The site on this Fido domain-containing protein from Rhizobiaceae posed a mixed chemical problem: its largely helical surface set hydrophobic side chains among arginines and aspartates. An antibody Fv had to cover the nonpolar patches while giving nearby charges a partner or access to water.

Target sequence: MSEPAWIALQDVIAINRRLLLDTAEQHFVRDRAALESALHRPRFQANYLQISAVSWLASCLIQAIGKAHAFEQGNKRTAWLAGRYFIATNGYRLTLTTEDQEMLKLLIEALIVTDADPSGLAGELDKRMTLA

Starting Fv: VH: EVQLVESGGGVVQPGRSLRLSCAASEFTFSTLSMHWVRQAPGKGLEWVALIDWFDDSKYYADSVKGRFTISRDNSKNTLYLQMNSLRAEDTAVYYCARSLKGRRIYSYGMDVWGQGTTVTVSS VL: EIVMTQSPAFMSATPGDKVNISCKASQDVEDYLNWYQQKPGEAAIFIIQEATTLAPGISPRFSGSGYGTDFTLTINNIESEDAAYYFCLQSFRHPFTFGGGTKVEIK

All structures and outcomes here were computed, with each change judged from a predicted interface rather than measured. H: and L: mark the antibody's heavy and light chains, numbered sequentially along each chain; residues without a prefix belong to the target. Each trial was built on and compared with the baseline, the best design up to that point.

Here is what F to L at position H:54, with R to K at position H:103, did in the first trial: it raised predicted affinity. In CDR-H2, the phenylalanine had rested on R84 and Y85, and leucine reached L81 as well. In CDR-H3, a glancing contact with Q10 became a backbone hydrogen bond. H:K101 also gained a salt bridge to D11, while L:R93 lost one to D22. Neither replacement could be credited alone, and both entered the baseline.

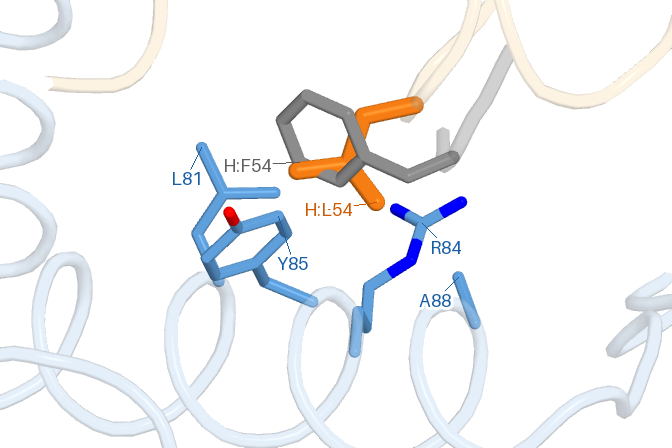
F to L at position H:54 beside L81, R84, Y85 and A88, with the old side chain gray, the new one orange and target residues blue. These views use one predicted model apiece and draw its polar contacts as dashes; the description keeps to bonds found in a majority of the models.

As for S to D at position H:57 with R to H at position H:104, the binder ended up far weaker in the prediction. H:S57 had only grazed R18, and aspartate found no stable partner. H:R104 had lain against Q10 and A14, which the shorter histidine no longer held. Two neighboring bonds to D11 also disappeared, suggesting a loosened CDR-H3, though either replacement could have contributed.

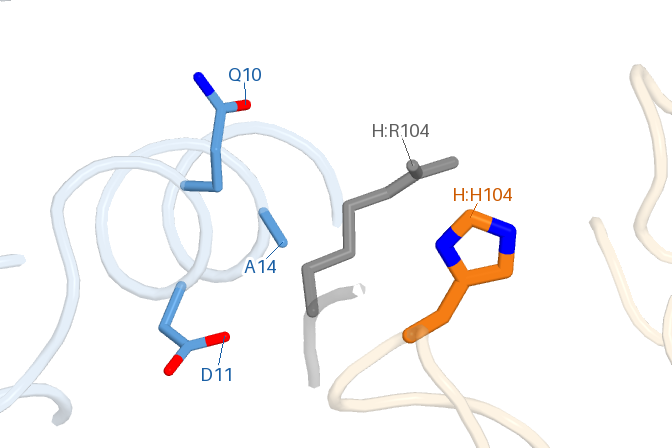
R to H at position H:104, with Q10, D11 and A14.

The variant with Y to F at position H:106 and F to S at position L:92 was predicted to bind about as well as the baseline, and was not kept. H:F106 retained I15 and R18 but lost A14. In CDR-L3, serine preserved the backbone hydrogen bond to R17 and traded ring packing for a second hydrogen bond, which may have compensated.

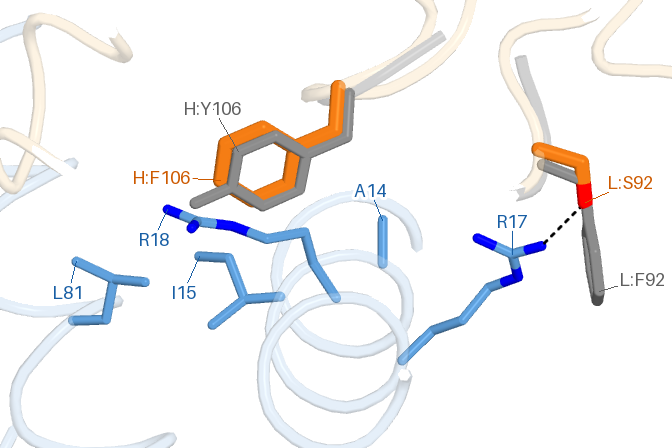
Y to F at position H:106 and F to S at position L:92, with A14, I15, R17, R18 and L81.

Under L to Y at position H:54, predicted affinity moved downward. Leucine had contacted L81, R84 and Y85, whereas tyrosine kept only Y85. Like the original phenylalanine, it missed L81, suggesting that a compact, branched side chain fitted this patch better than a ring.

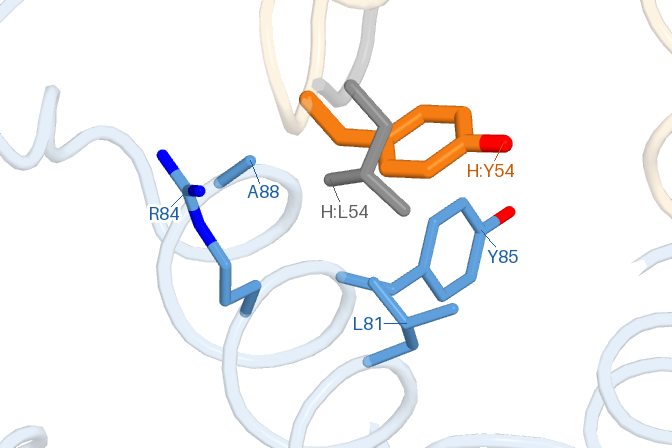
L to Y at position H:54, with L81, R84, Y85 and A88.

According to the prediction, Y to F at position H:59 with K to T at position H:103 bound worse than the baseline. Without its hydroxyl, H:59 still lay against R18 but no longer hydrogen-bonded to it. Threonine lost the backbone bond to Q10, and the H:K101 salt bridge went too. The cost could not be divided between the two replacements.

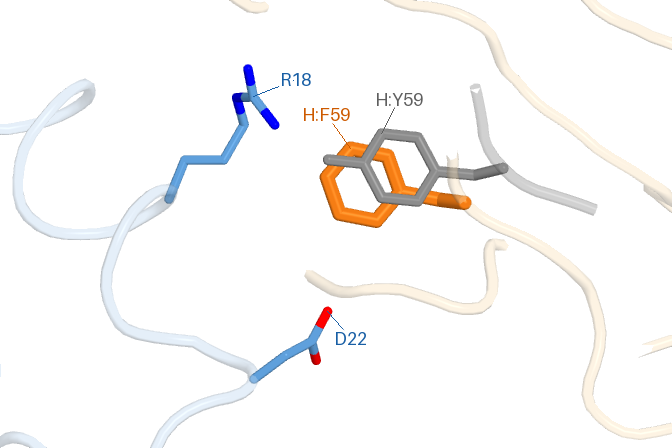
Y to F at position H:59, with R18 and D22.

Y to K at position H:106 greatly weakened predicted binding. Tyrosine had covered A14, I15 and R18; with lysine, the complex could not be modelled with confidence. Removing a broad ring and putting a positive charge near R18 were plausible causes, but no reliable contacts remained to confirm them.

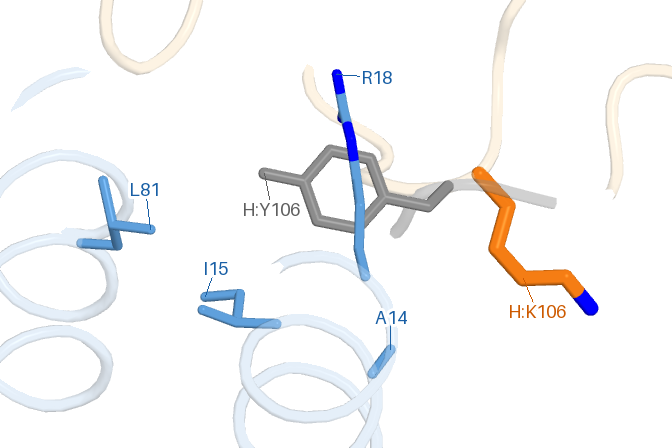
Y to K at position H:106, with A14, I15, R18 and L81.

The next trial paired F to L at position L:92 with R to W at position L:93, and it lowered predicted affinity. Leucine still touched R17 but lost the backbone hydrogen bond. Tryptophan settled against R17, giving up the arginine's hydrogen bond to the L21 backbone. Trading polar bonds for nonpolar contact apparently suited this edge poorly, although CDR-H3 also lost contacts with Q10, D11 and A14.

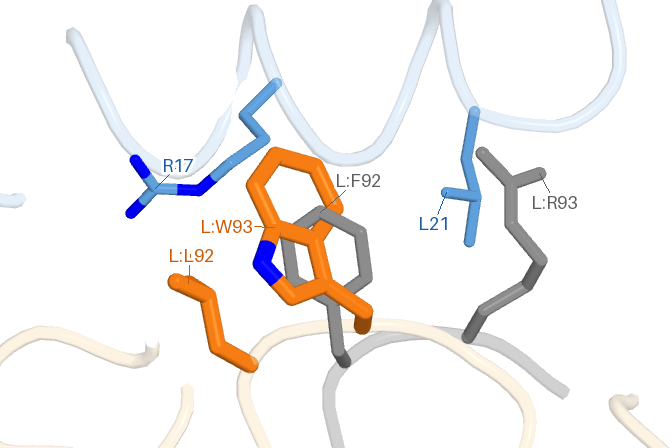
F to L at position L:92 and R to W at position L:93, with R17 and L21.

As for Y to F at position H:106 alone, the binder was expected to bind about as well as before, and the baseline stood. The ring again held I15 and R18 while losing A14, so the hydroxyl appeared dispensable. The H:K101 salt bridge and the contact of H:R104 with Q10 also vanished without an evident penalty.

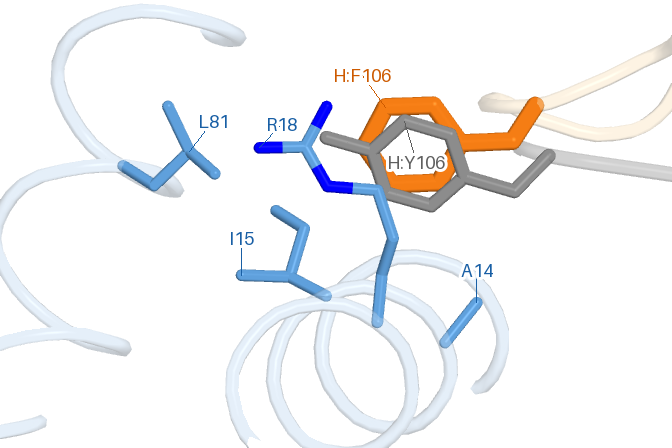
Y to F at position H:106, with A14, I15, R18 and L81.

The variant with D to N at position H:55 and I to P at position H:105 bound far worse in the prediction. H:D55 had brushed R18, L81 and R84, and the uncharged asparagine brushed only R84. Proline kept the isoleucine's packing on D11 and Y85 and added I15, but lost the backbone hydrogen bond to D11. Proline has no amide hydrogen to donate, which offered one explanation, although the lost charge may also have mattered.

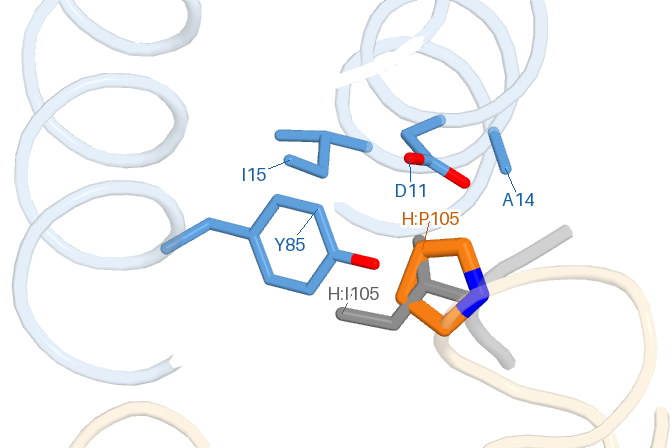
I to P at position H:105, with D11, A14, I15 and Y85.

Under Y to A at position H:106 with F to W at position L:92, computed affinity fell. Alanine kept R18 but uncovered A14 and I15, while tryptophan reproduced the phenylalanine's packing and backbone bond at R17. The missing H:106 ring was therefore the likelier cause, though it was not isolated.

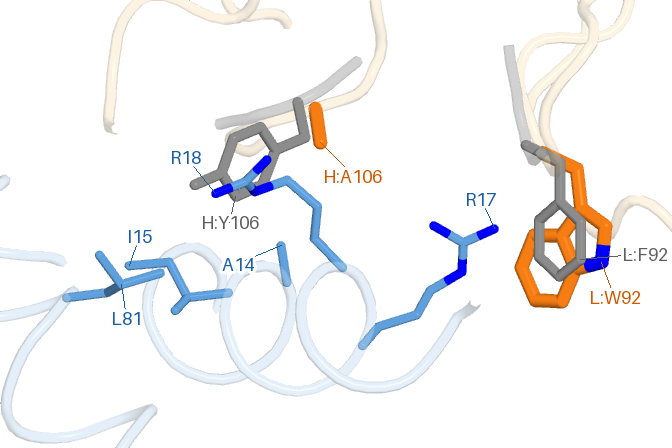
Y to A at position H:106 and F to W at position L:92, with A14, I15, R17, R18 and L81.

According to the prediction, D to E at position H:55 bound much like the baseline, so aspartate stayed. Glutamate exchanged faint contacts with R18, L81 and R84 for firmer packing on L81. With the charge preserved, an extra methylene seemed tolerable but brought no advantage.

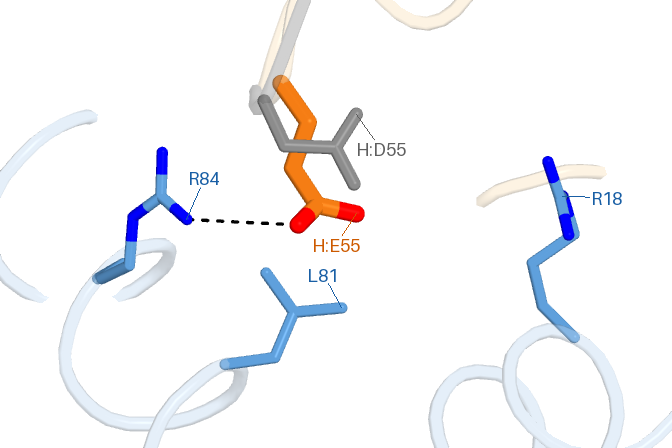
D to E at position H:55, with R18, L81 and R84.

I to P at position H:105 with F to L at position L:92 sharply weakened predicted binding. Proline again packed on D11, I15 and Y85 without the backbone bond to D11. Leucine left R17, touching L21 and forming a backbone bond to R18 instead. Two large losses with different partner replacements implicated proline, although it was never tested alone.

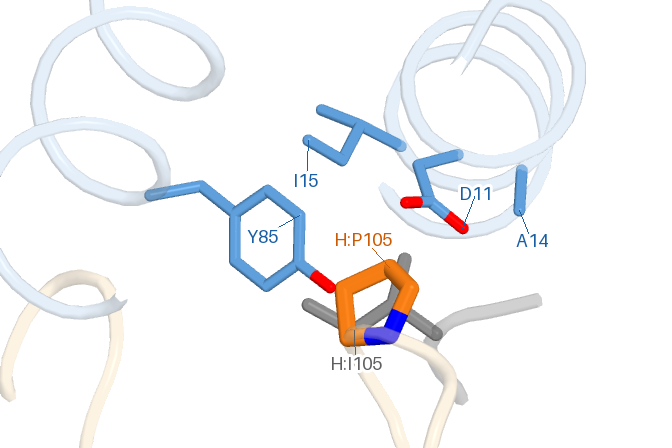
I to P at position H:105, with D11, A14, I15 and Y85.

Here is what W to V at position H:53 did: it raised predicted affinity, and valine joined the baseline. Tryptophan had packed against Y85 and A88, whereas valine merely skimmed R18. H:Y59 also lost its packing on R18, and H:Y106 on A14. These losses did not explain the gain; perhaps removing the bulky indole let CDR-H2 sit more comfortably.

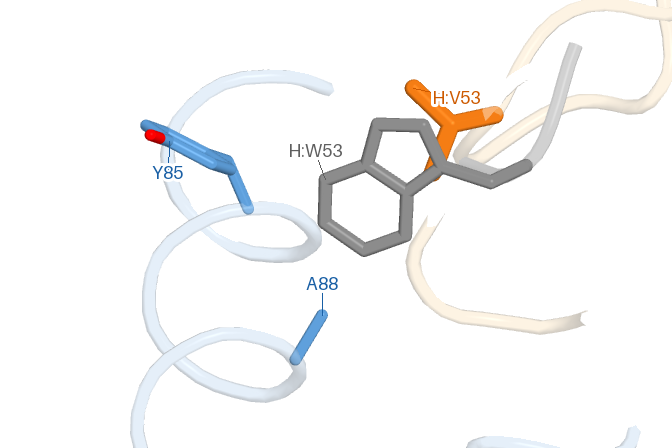
W to V at position H:53, with Y85 and A88.

As for K to F at position H:101, the binder ended up with weaker predicted binding. Phenylalanine gave up the salt bridge to D11 for packing on Y85, and new hydrogen bonds from H:S57 and H:Y59 to R18 did not make up the difference. A positive charge probably suited this spot better, though the bridge had earlier been lost without cost, so the ring's bulk may also have mattered.

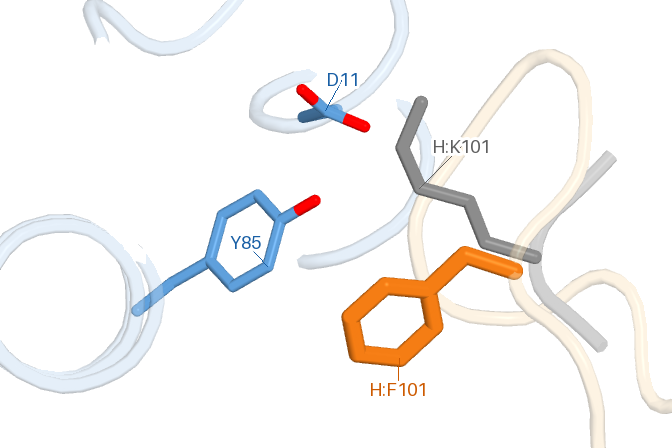
K to F at position H:101, with D11 and Y85.

The best design overall carried W to V at position H:53, F to L at position H:54 and R to K at position H:103. It was predicted to bind better than the start, with a confidently modelled interface.

Final Fv: VH: EVQLVESGGGVVQPGRSLRLSCAASEFTFSTLSMHWVRQAPGKGLEWVALIDVLDDSKYYADSVKGRFTISRDNSKNTLYLQMNSLRAEDTAVYYCARSLKGKRIYSYGMDVWGQGTTVTVSS VL: EIVMTQSPAFMSATPGDKVNISCKASQDVEDYLNWYQQKPGEAAIFIIQEATTLAPGISPRFSGSGYGTDFTLTINNIESEDAAYYFCLQSFRHPFTFGGGTKVEIK

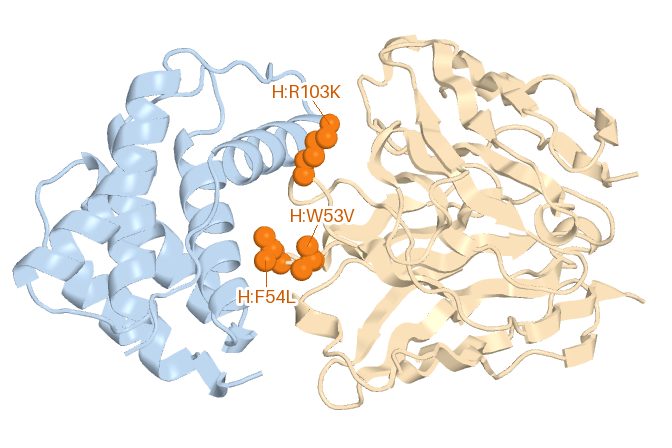
The final complex, with the target pale blue, the binder pale orange and side chains that differ from the start as orange spheres.

The predictions favored an interface centered on CDR-H3. There, H:I105 packed on I15 and Y85 and made a backbone bond to D11, an aromatic ring at H:106 covered I15 and R18, and H:K101 paired with D11. The long side chain of H:R104 lay along Q10 and A14, beside the backbone bond from H:K103 to Q10.

In CDR-H2, they favored valine over tryptophan at H:53 and leucine at H:54 against L81 and Y85, while H:D52 and H:D55 formed salt bridges with R18 in the final model. The light chain supplied hydrogen bonds from L:Y32 and the L:92 backbone to R17, and from L:R93 to the L21 backbone.

The predictions argued most directly against lysine at H:106, tyrosine at H:54 and phenylalanine at H:101. Paired replacements also cautioned against proline at H:105, histidine at H:104, alanine at H:106 and leucine at L:92.